# Pairing charge and nonpolar surface on a RelE/ParE toxin

A surface that mixes charged and nonpolar side chains poses a chemical problem. Covering nonpolar groups releases water favorably, but covering a charge is costly unless a new partner replaces that water. Our target, a type II toxin-antitoxin system RelE/ParE family toxin from Actinomycetes, presents such a mixture across helices, strands and loops.

Target sequence: MSLAFEFHPEADAEFDADVFWYEDREPGLGRRFRMQVGAAVDAVVQDPEAWAVWPGWDREPVVRSKGVHSFSYRVVYFAQDDVLTIVAVANTKRRPGYWRDRVGV

The binder is an antibody Fv, with this starting sequence: VH: EVQLVQSGAEVKKPGSSVKVSCKASGGTLFNHVVSWVRQAPGQGLEWMGGIYVYPDTPNYAQKFQGRVTITADESTSTAYMELSSLRSEDTAVYYCARRPNFAYYFDSWGQGTLVTVSS VL: NFMLTQPHSVSESPGKTVTISCTRSSGSIGIETVYWYQQRPGSAPTTVIYRFETRLSGVPDRFSGSIDSSSNSASLTISGLKTEDEADYYCQSSDRSLNIIVFGGGTKLTVL

Co-folded model of the target and the binder:
């Protein structure tokens, strides 16, 4: 059975800002970033249990991440109550786990 | 906070077309889908279609395929919906609404545009 | 294509609890998230019930959503009912594979 899928609103806002930032830096780069994030999200939705558990995560719900090809980003997510939630499109240069308060609530 | 401001009410004759605009302020439409939802008098909400503002990629509800054209102008942060071959049952309030690319909830709604089709 | 069926109207007294159902005609109700909108007379729809209540600042805790896979339905529950809750309520879901959005027929809530 497929899980329902959604973006946490703060994750959506971050992603939108970063797409805009890339496009402003170089025409077409924001589109490529969006495409690679989309591919990572598709992979997560297709097989939510295939990707690594967030390092050191030891509570429910289990938080996992998937790397974004060609960009220093990870799609951070969890599944709960038959809903798959993207909690971050995380730039790996940000403080690890800055999104922790978005999980499970 | 993004605000969606729509063009004013219109009165149209059967067989004509109407084009409604939806301008964003206080935010961006880039990396969002602008959707159009109508509501006939005393009726419920009916989704008509939407468009990714960049790239300009429309998607339409089957009921409106062939009669509706949804476009966007990223430079002015404005989306448009044109409905052709108008009939009396097209009399409705037409709303624009914005949603994220990867989520199917509407986070902002325009004020609505009344389109009246009468002979 | 699927449909979402809601009761045409519900009514209940202030302070009581009301539940508005939303039944999906085909495919699992749980395949996509169900969202709820409130529409007062003469106004655009507002208020989205997320699974993440904190995103909808100003939405009272007495509003909650749920899913029942055995009846293939979603529900909006309003406890501690107030006269200001009198409005039309729409459920909404989607089909991601067809990239379409579907609204329920709407439910008129009367608070007496």

Numbering runs sequentially along each chain, without an antibody numbering scheme. All structures and binding outcomes here come from computation, and none has been measured. Each round mutates the current lead, the best design so far, and is compared with it.

## The heavy-chain and light-chain binding loops

The starting design has no reliable placement on the target, so its residues have no assignable contacts.

Round 1 makes heavy-chain Y54→L in CDR-H2, trading an aromatic ring for a branched aliphatic group. The modelled interaction is about unchanged and the placement stays uncertain, so the start remains the current lead.

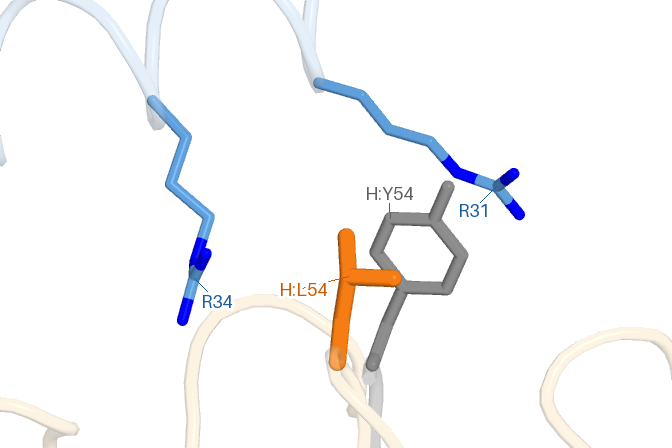
Heavy-chain Y54→L near target R31 and R34, with the old binder overlaid on the new pose; the old side chain is gray, the new one orange and target residues blue. The close-ups each come from a single predicted structure, whose polar contacts are dashed; only those that persist from model to model count as bonds in the text.

Round 2 combines heavy-chain P100→M and F102→Y in CDR-H3 with light-chain G30→F in CDR-L1. The set is expected to hurt. Replacing proline and glycine may alter loop shape, but no dependable contacts support that inference.

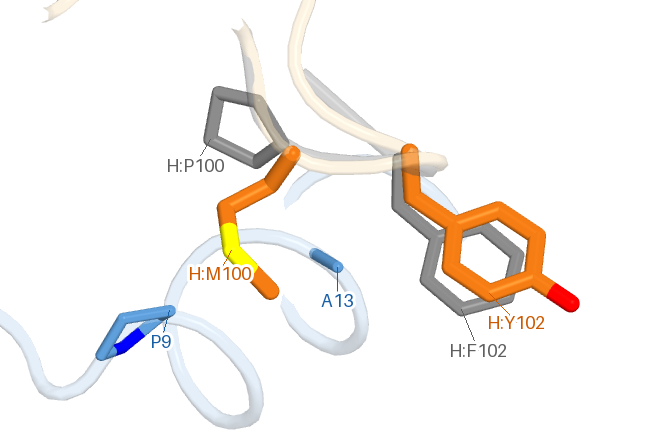
Heavy-chain F102→Y and P100→M, overlaid near target P9 and A13.

In round 3, light-chain G30→F accompanies light-chain R51→T and F52→D, which make CDR-L2 more negative and remove a ring. The modelled interaction gets weaker, with no settled structure to explain why.

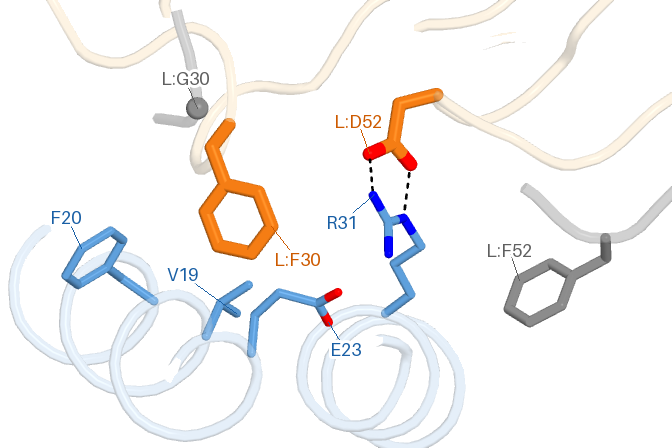
Light-chain G30→F and F52→D, overlaid near target V19, F20, E23 and R31.

Round 4 replaces three phenylalanines through heavy-chain F30→Y and F102→W and light-chain F52→Q. Together they are expected to hurt, though their separate effects are unknown.

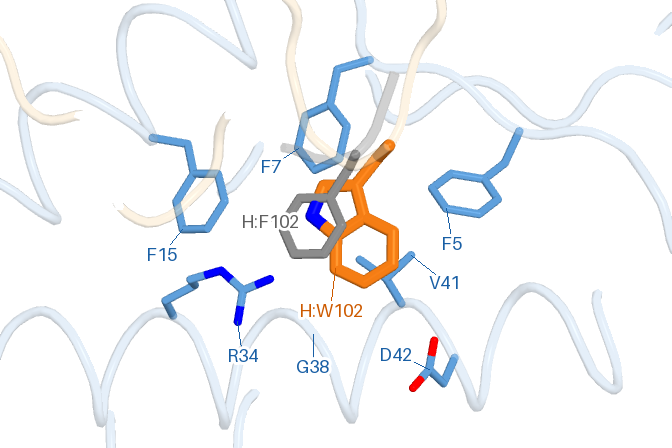
Heavy-chain F102→W among target F5, F7, F15, R34 and G38.

Round 5 puts a positive charge into CDR-H1 with heavy-chain F30→K. The modelled interaction weakens, and the binder's position is still unresolved.

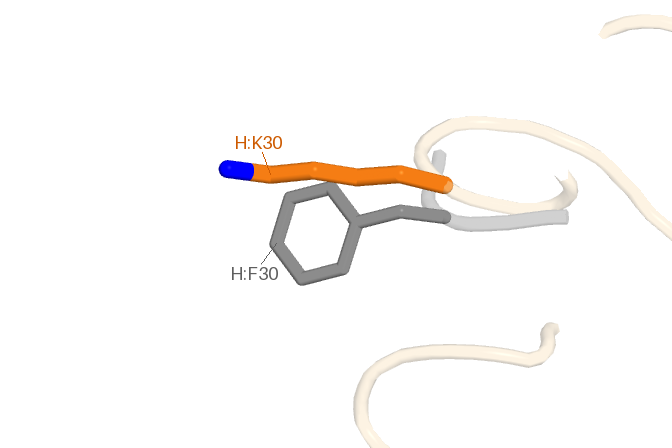
Heavy-chain F30→K in overlay, with no target residue near enough to draw.

Round 6 tries the opposite charge, heavy-chain F30→D. This too is expected to hurt. Since both signs fare worse, the position may prefer an uncharged, nonpolar side chain.

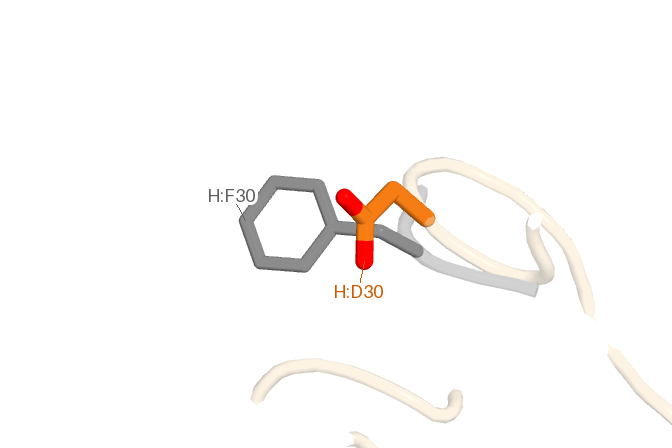
Heavy-chain F30→D in overlay, with no target residue near enough to draw.

Round 7 brings in heavy-chain Y54→R with light-chain T33→K and F52→Q, adding two positive charges and removing two rings. The result is a weaker modelled interaction, for which the uncertain structure offers no explanation.

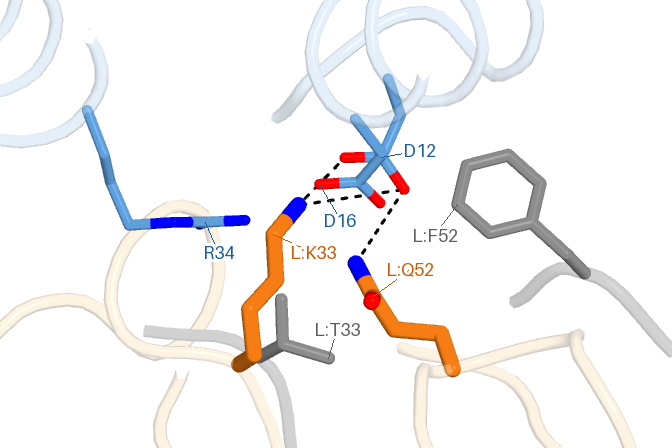
Light-chain F52→Q and T33→K, overlaid near target D12, D16 and R34.

Round 8 joins heavy-chain Y54→W to light-chain I31→N and R51→Q. Predicted strength hardly moves and the mutations are not kept, although this variant has a definite placement. Heavy-chain W54 lies against target E23, G30, R31 and R34. Light-chain Q51 hydrogen-bonds to target E6, while light-chain N31 only grazes the target's N-terminus.

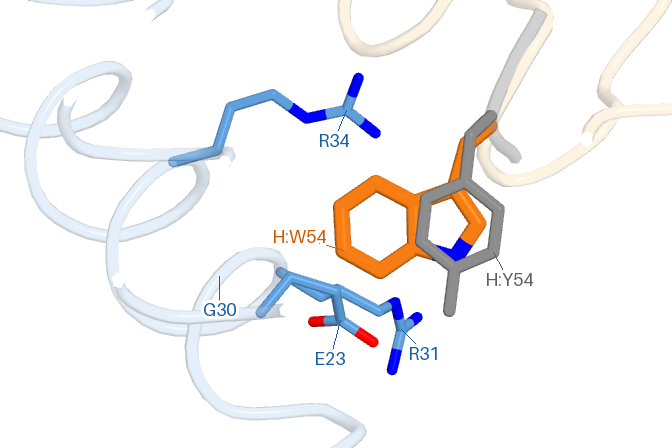
Heavy-chain Y54→W beside target E23, G30, R31 and R34.

Round 9 tests heavy-chain F30→I and N31→Y with light-chain G30→I. The modelled interaction gets weaker, without trustworthy contacts to interpret. The start is still the current lead.

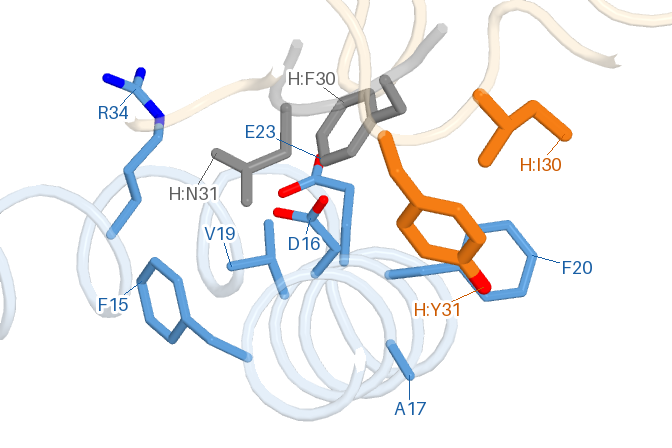
Heavy-chain N31→Y and F30→I near target F15, D16, V19, F20, E23 and R34.

## Heavy-chain CDR-H3 and CDR-H2

Round 10 makes heavy-chain N101→V, replacing an amide with a small nonpolar branch. The modelled interaction gets stronger, and this variant becomes the current lead. The binder now has a well-defined position, with heavy-chain V101 against target R34. Arginine has a hydrocarbon stem beneath its charged tip, which may suit valine better than asparagine.

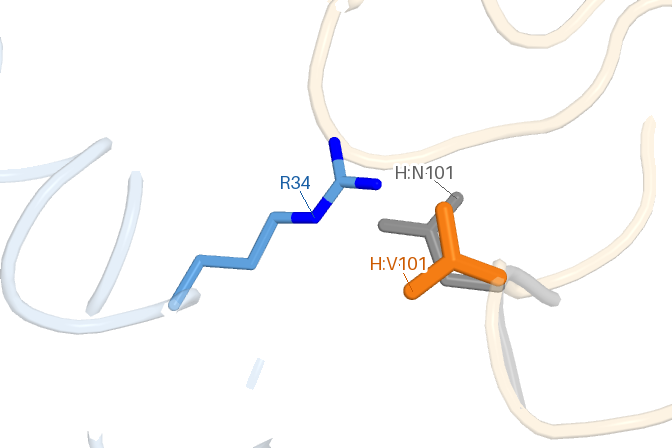
Heavy-chain N101→V beside target R34.

Round 11 repeats heavy-chain Y54→L in this background, where the tyrosine rests on target R31 and its backbone hydrogen-bonds to target R34. The mutation is expected to make little difference, so tyrosine stays. Leucine preserves both contacts and also leans on R34, suggesting that the ring is dispensable here.

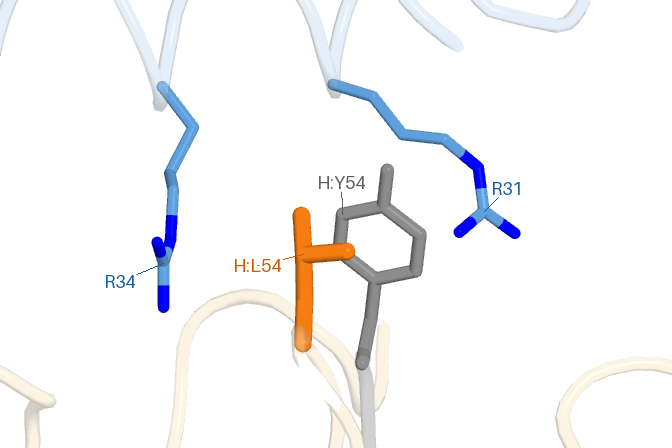
Heavy-chain Y54→L beside target R31 and R34.

Round 12 introduces heavy-chain A103→N, where alanine only brushes target D12. It is expected to help and is carried forward. Asparagine reaches target E6 and hydrogen-bonds to target D12 and the backbone of target F7. Its amide probably satisfies polar groups that a methyl cannot, although light-chain Y50 gives up its own bond to that backbone.

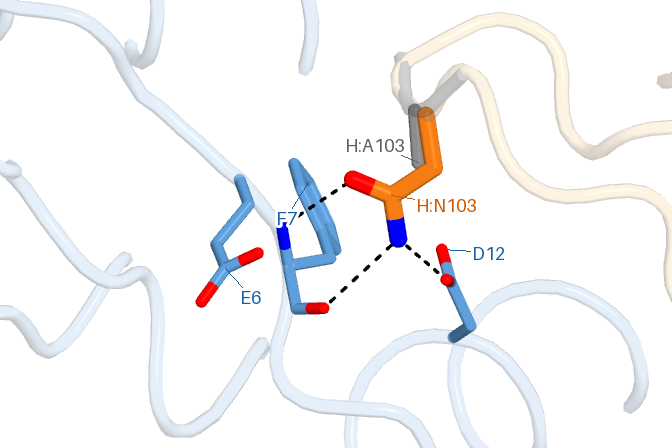
Heavy-chain A103→N with target E6, F7 and D12.

## The target's strands and helical face

Round 13 makes light-chain T33→I, removing a hydroxyl that hydrogen-bonds to target E6. The modelled interaction gets much stronger, and isoleucine joins the current lead. It fits against target E6 and V83, so nonpolar coverage of these strands may be worth more than the hydrogen bond.

Distant contacts shift too, and may contribute. Heavy-chain N31 gains a hydrogen bond to target R34, while heavy-chain Y54 and P55 meet target E23 and R31, respectively. Heavy-chain F30 loses contact with target R31 and its bond to R34, and heavy-chain Y105 loses its bond to target D12.

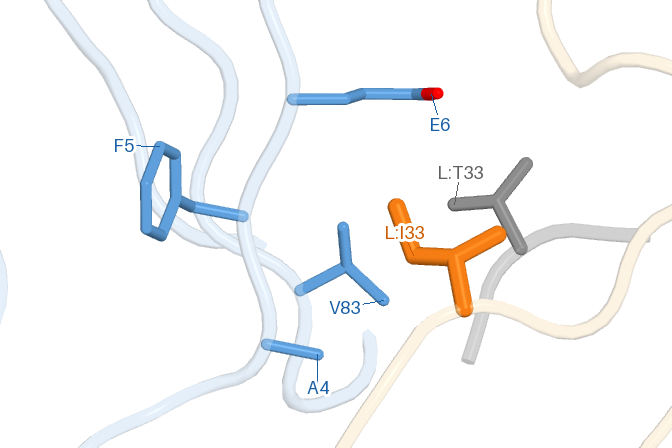
Light-chain T33→I with target A4, F5, E6 and V83.

Round 14 combines heavy-chain F30→M and Y54→R with light-chain F52→Y. Beforehand, heavy-chain F30 touches target V19 and E23, heavy-chain Y54 touches target E23 and R31, and light-chain F52 covers target E6, H8, P9, T85 and V105. The combination is expected to hurt badly.

Methionine retains the old packing. Arginine forms a salt bridge with target E23 but sits near the like charge of target R31. Light-chain Y52 loses the broad patch and merely skims target V83. Repulsion and lost packing are both plausible causes, and this round cannot separate them.

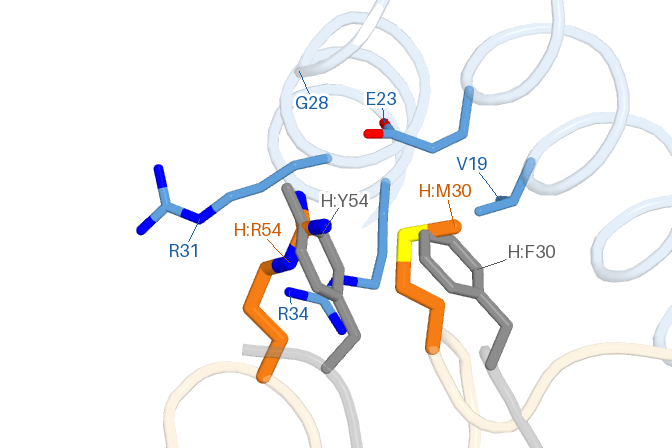
Heavy-chain Y54→R and F30→M near target V19, E23, G28, R31 and R34.

Round 15 tests heavy-chain P55→F, where proline rests against target R31. The modelled interaction weakens, so the current lead stands. The ring contacts target R31 and R34, but R34 loses its bond to the heavy-chain Y54 backbone and its contact with heavy-chain V101. Light-chain Y35 also loses a hydrogen bond to target E6. The larger residue may disturb more than it adds.

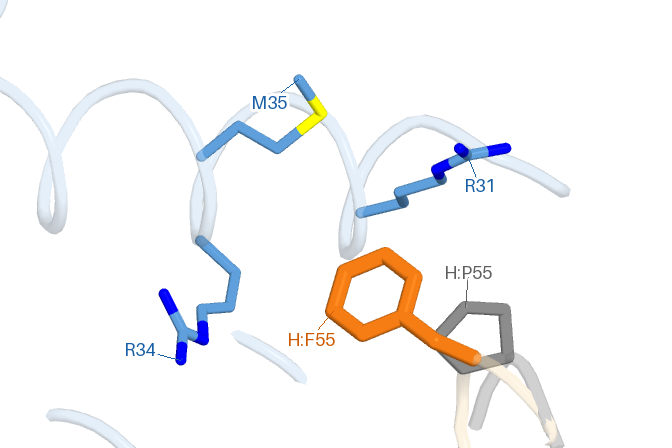
Heavy-chain P55→F beside target R31, R34 and M35.

In round 16, heavy-chain P55→F comes with heavy-chain Y52→D and light-chain R55→F. The proline touches target R31, the tyrosine has no consistent partner, and the arginine lies against target E10. The modelled interaction gets stronger, and all three mutations are kept.

Heavy-chain D52 makes a salt bridge with target R34, heavy-chain F55 covers target R31, R34 and M35, and light-chain F55 spreads over target H8, P9 and E10. Heavy-chain F30 and Y54 gain helical contacts, though Y54 again loses its backbone bond to target R34. Because heavy-chain P55→F alone is expected to hurt, its companions probably offset or accommodate it, but neither can take individual credit.

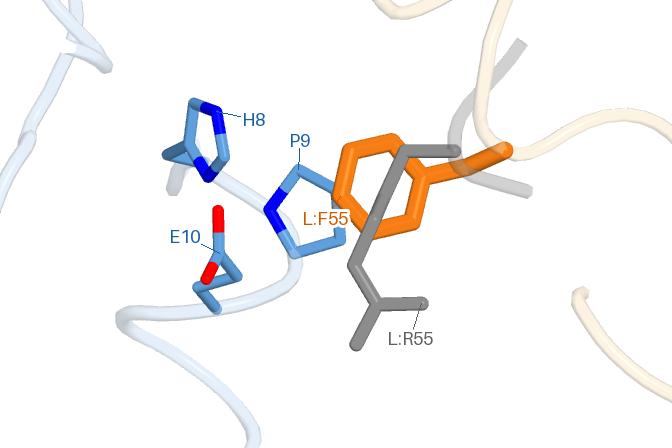
Light-chain R55→F beside target H8, P9 and E10.

Round 17 makes light-chain I31→S, F52→L and F55→R. The isoleucine grazes the target's N-terminus, F52 covers target E6 through P9 plus T85 and V105, and F55 covers target H8 through E10. These mutations are expected to hurt and are dropped. Leucine retains only target E6, while serine and arginine scarcely reach target A4 and V105, respectively. Losing the two aromatic surfaces is the likeliest explanation.

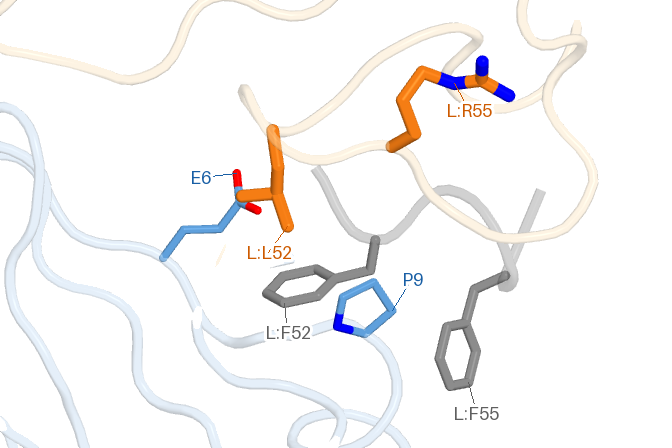
Light-chain F52→L and F55→R, overlaid near target E6 and P9.

Round 18 introduces heavy-chain D52→L and F55→L with light-chain R51→L. The aspartate pairs with target R34, and the phenylalanine covers target R31, R34 and M35. The arginine pairs with target E6, touches V83 and hydrogen-bonds to T85. The modelled interaction becomes far weaker, and the set is discarded.

The binder adopts a different pose: heavy-chain L52 has no stable partner, heavy-chain L55 meets target A4, and light-chain L51 meets target R31. Removing a salt bridge from each chain may release constraints on its orientation.

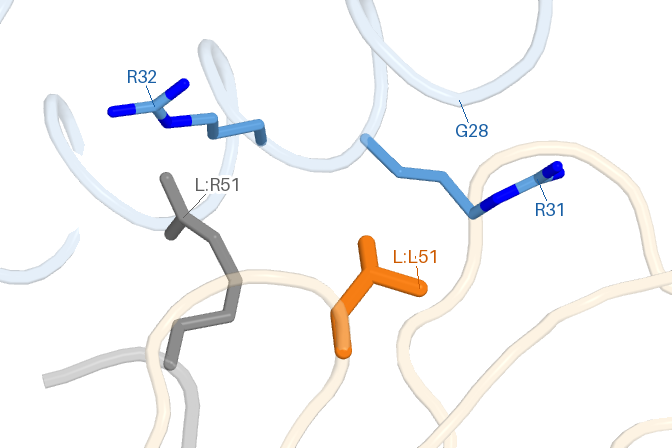
Light-chain R51→L, overlaid near target G28, R31 and R32.

## The interface as a whole

The best design is the one from round 16, with a far stronger modelled interaction than the start and a confidently predicted interface. It carries heavy-chain Y52→D, P55→F, N101→V and A103→N, plus light-chain T33→I and R55→F.

Its sequence: VH: EVQLVQSGAEVKKPGSSVKVSCKASGGTLFNHVVSWVRQAPGQGLEWMGGIDVYFDTPNYAQKFQGRVTITADESTSTAYMELSSLRSEDTAVYYCARRPVFNYYFDSWGQGTLVTVSS VL: NFMLTQPHSVSESPGKTVTISCTRSSGSIGIEIVYWYQQRPGSAPTTVIYRFETFLSGVPDRFSGSIDSSSNSASLTISGLKTEDEADYYCQSSDRSLNIIVFGGGTKLTVL

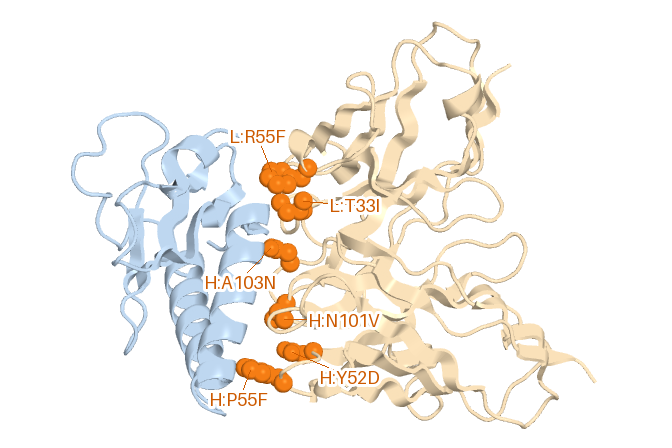
The final complex, with the target pale blue, the binder pale orange and side chains that differ from the start as orange spheres.

The clearest preferences come from single mutations. The predictions favor branched nonpolar residues at light-chain 33, against target E6 and V83, and at heavy-chain 101, against target R34. At heavy-chain 103 they favor an amide that reaches the backbone of target F7.

Other preferences rest on grouped mutations and are less certain. The favored design pairs heavy-chain D52 with target R34 and light-chain R51 with target E6. It places phenylalanines at light-chain 52 and 55 around target H8 and P9, and at heavy-chain 102 against target F7 and F15. Along the helices, heavy-chain F30 covers target V19 and F20, heavy-chain 54 accepts tyrosine or leucine, and heavy-chain F55 is favored only alongside its companion mutations.

The predictions argue against a charge at heavy-chain 30 and, more tentatively, against placing arginine beside target R31, stripping the light-chain CDR-L2 rings or replacing the salt-bridge partners with leucine. Overall, they favor a binder that covers nonpolar surface closely while giving target E6 and R34 oppositely charged partners.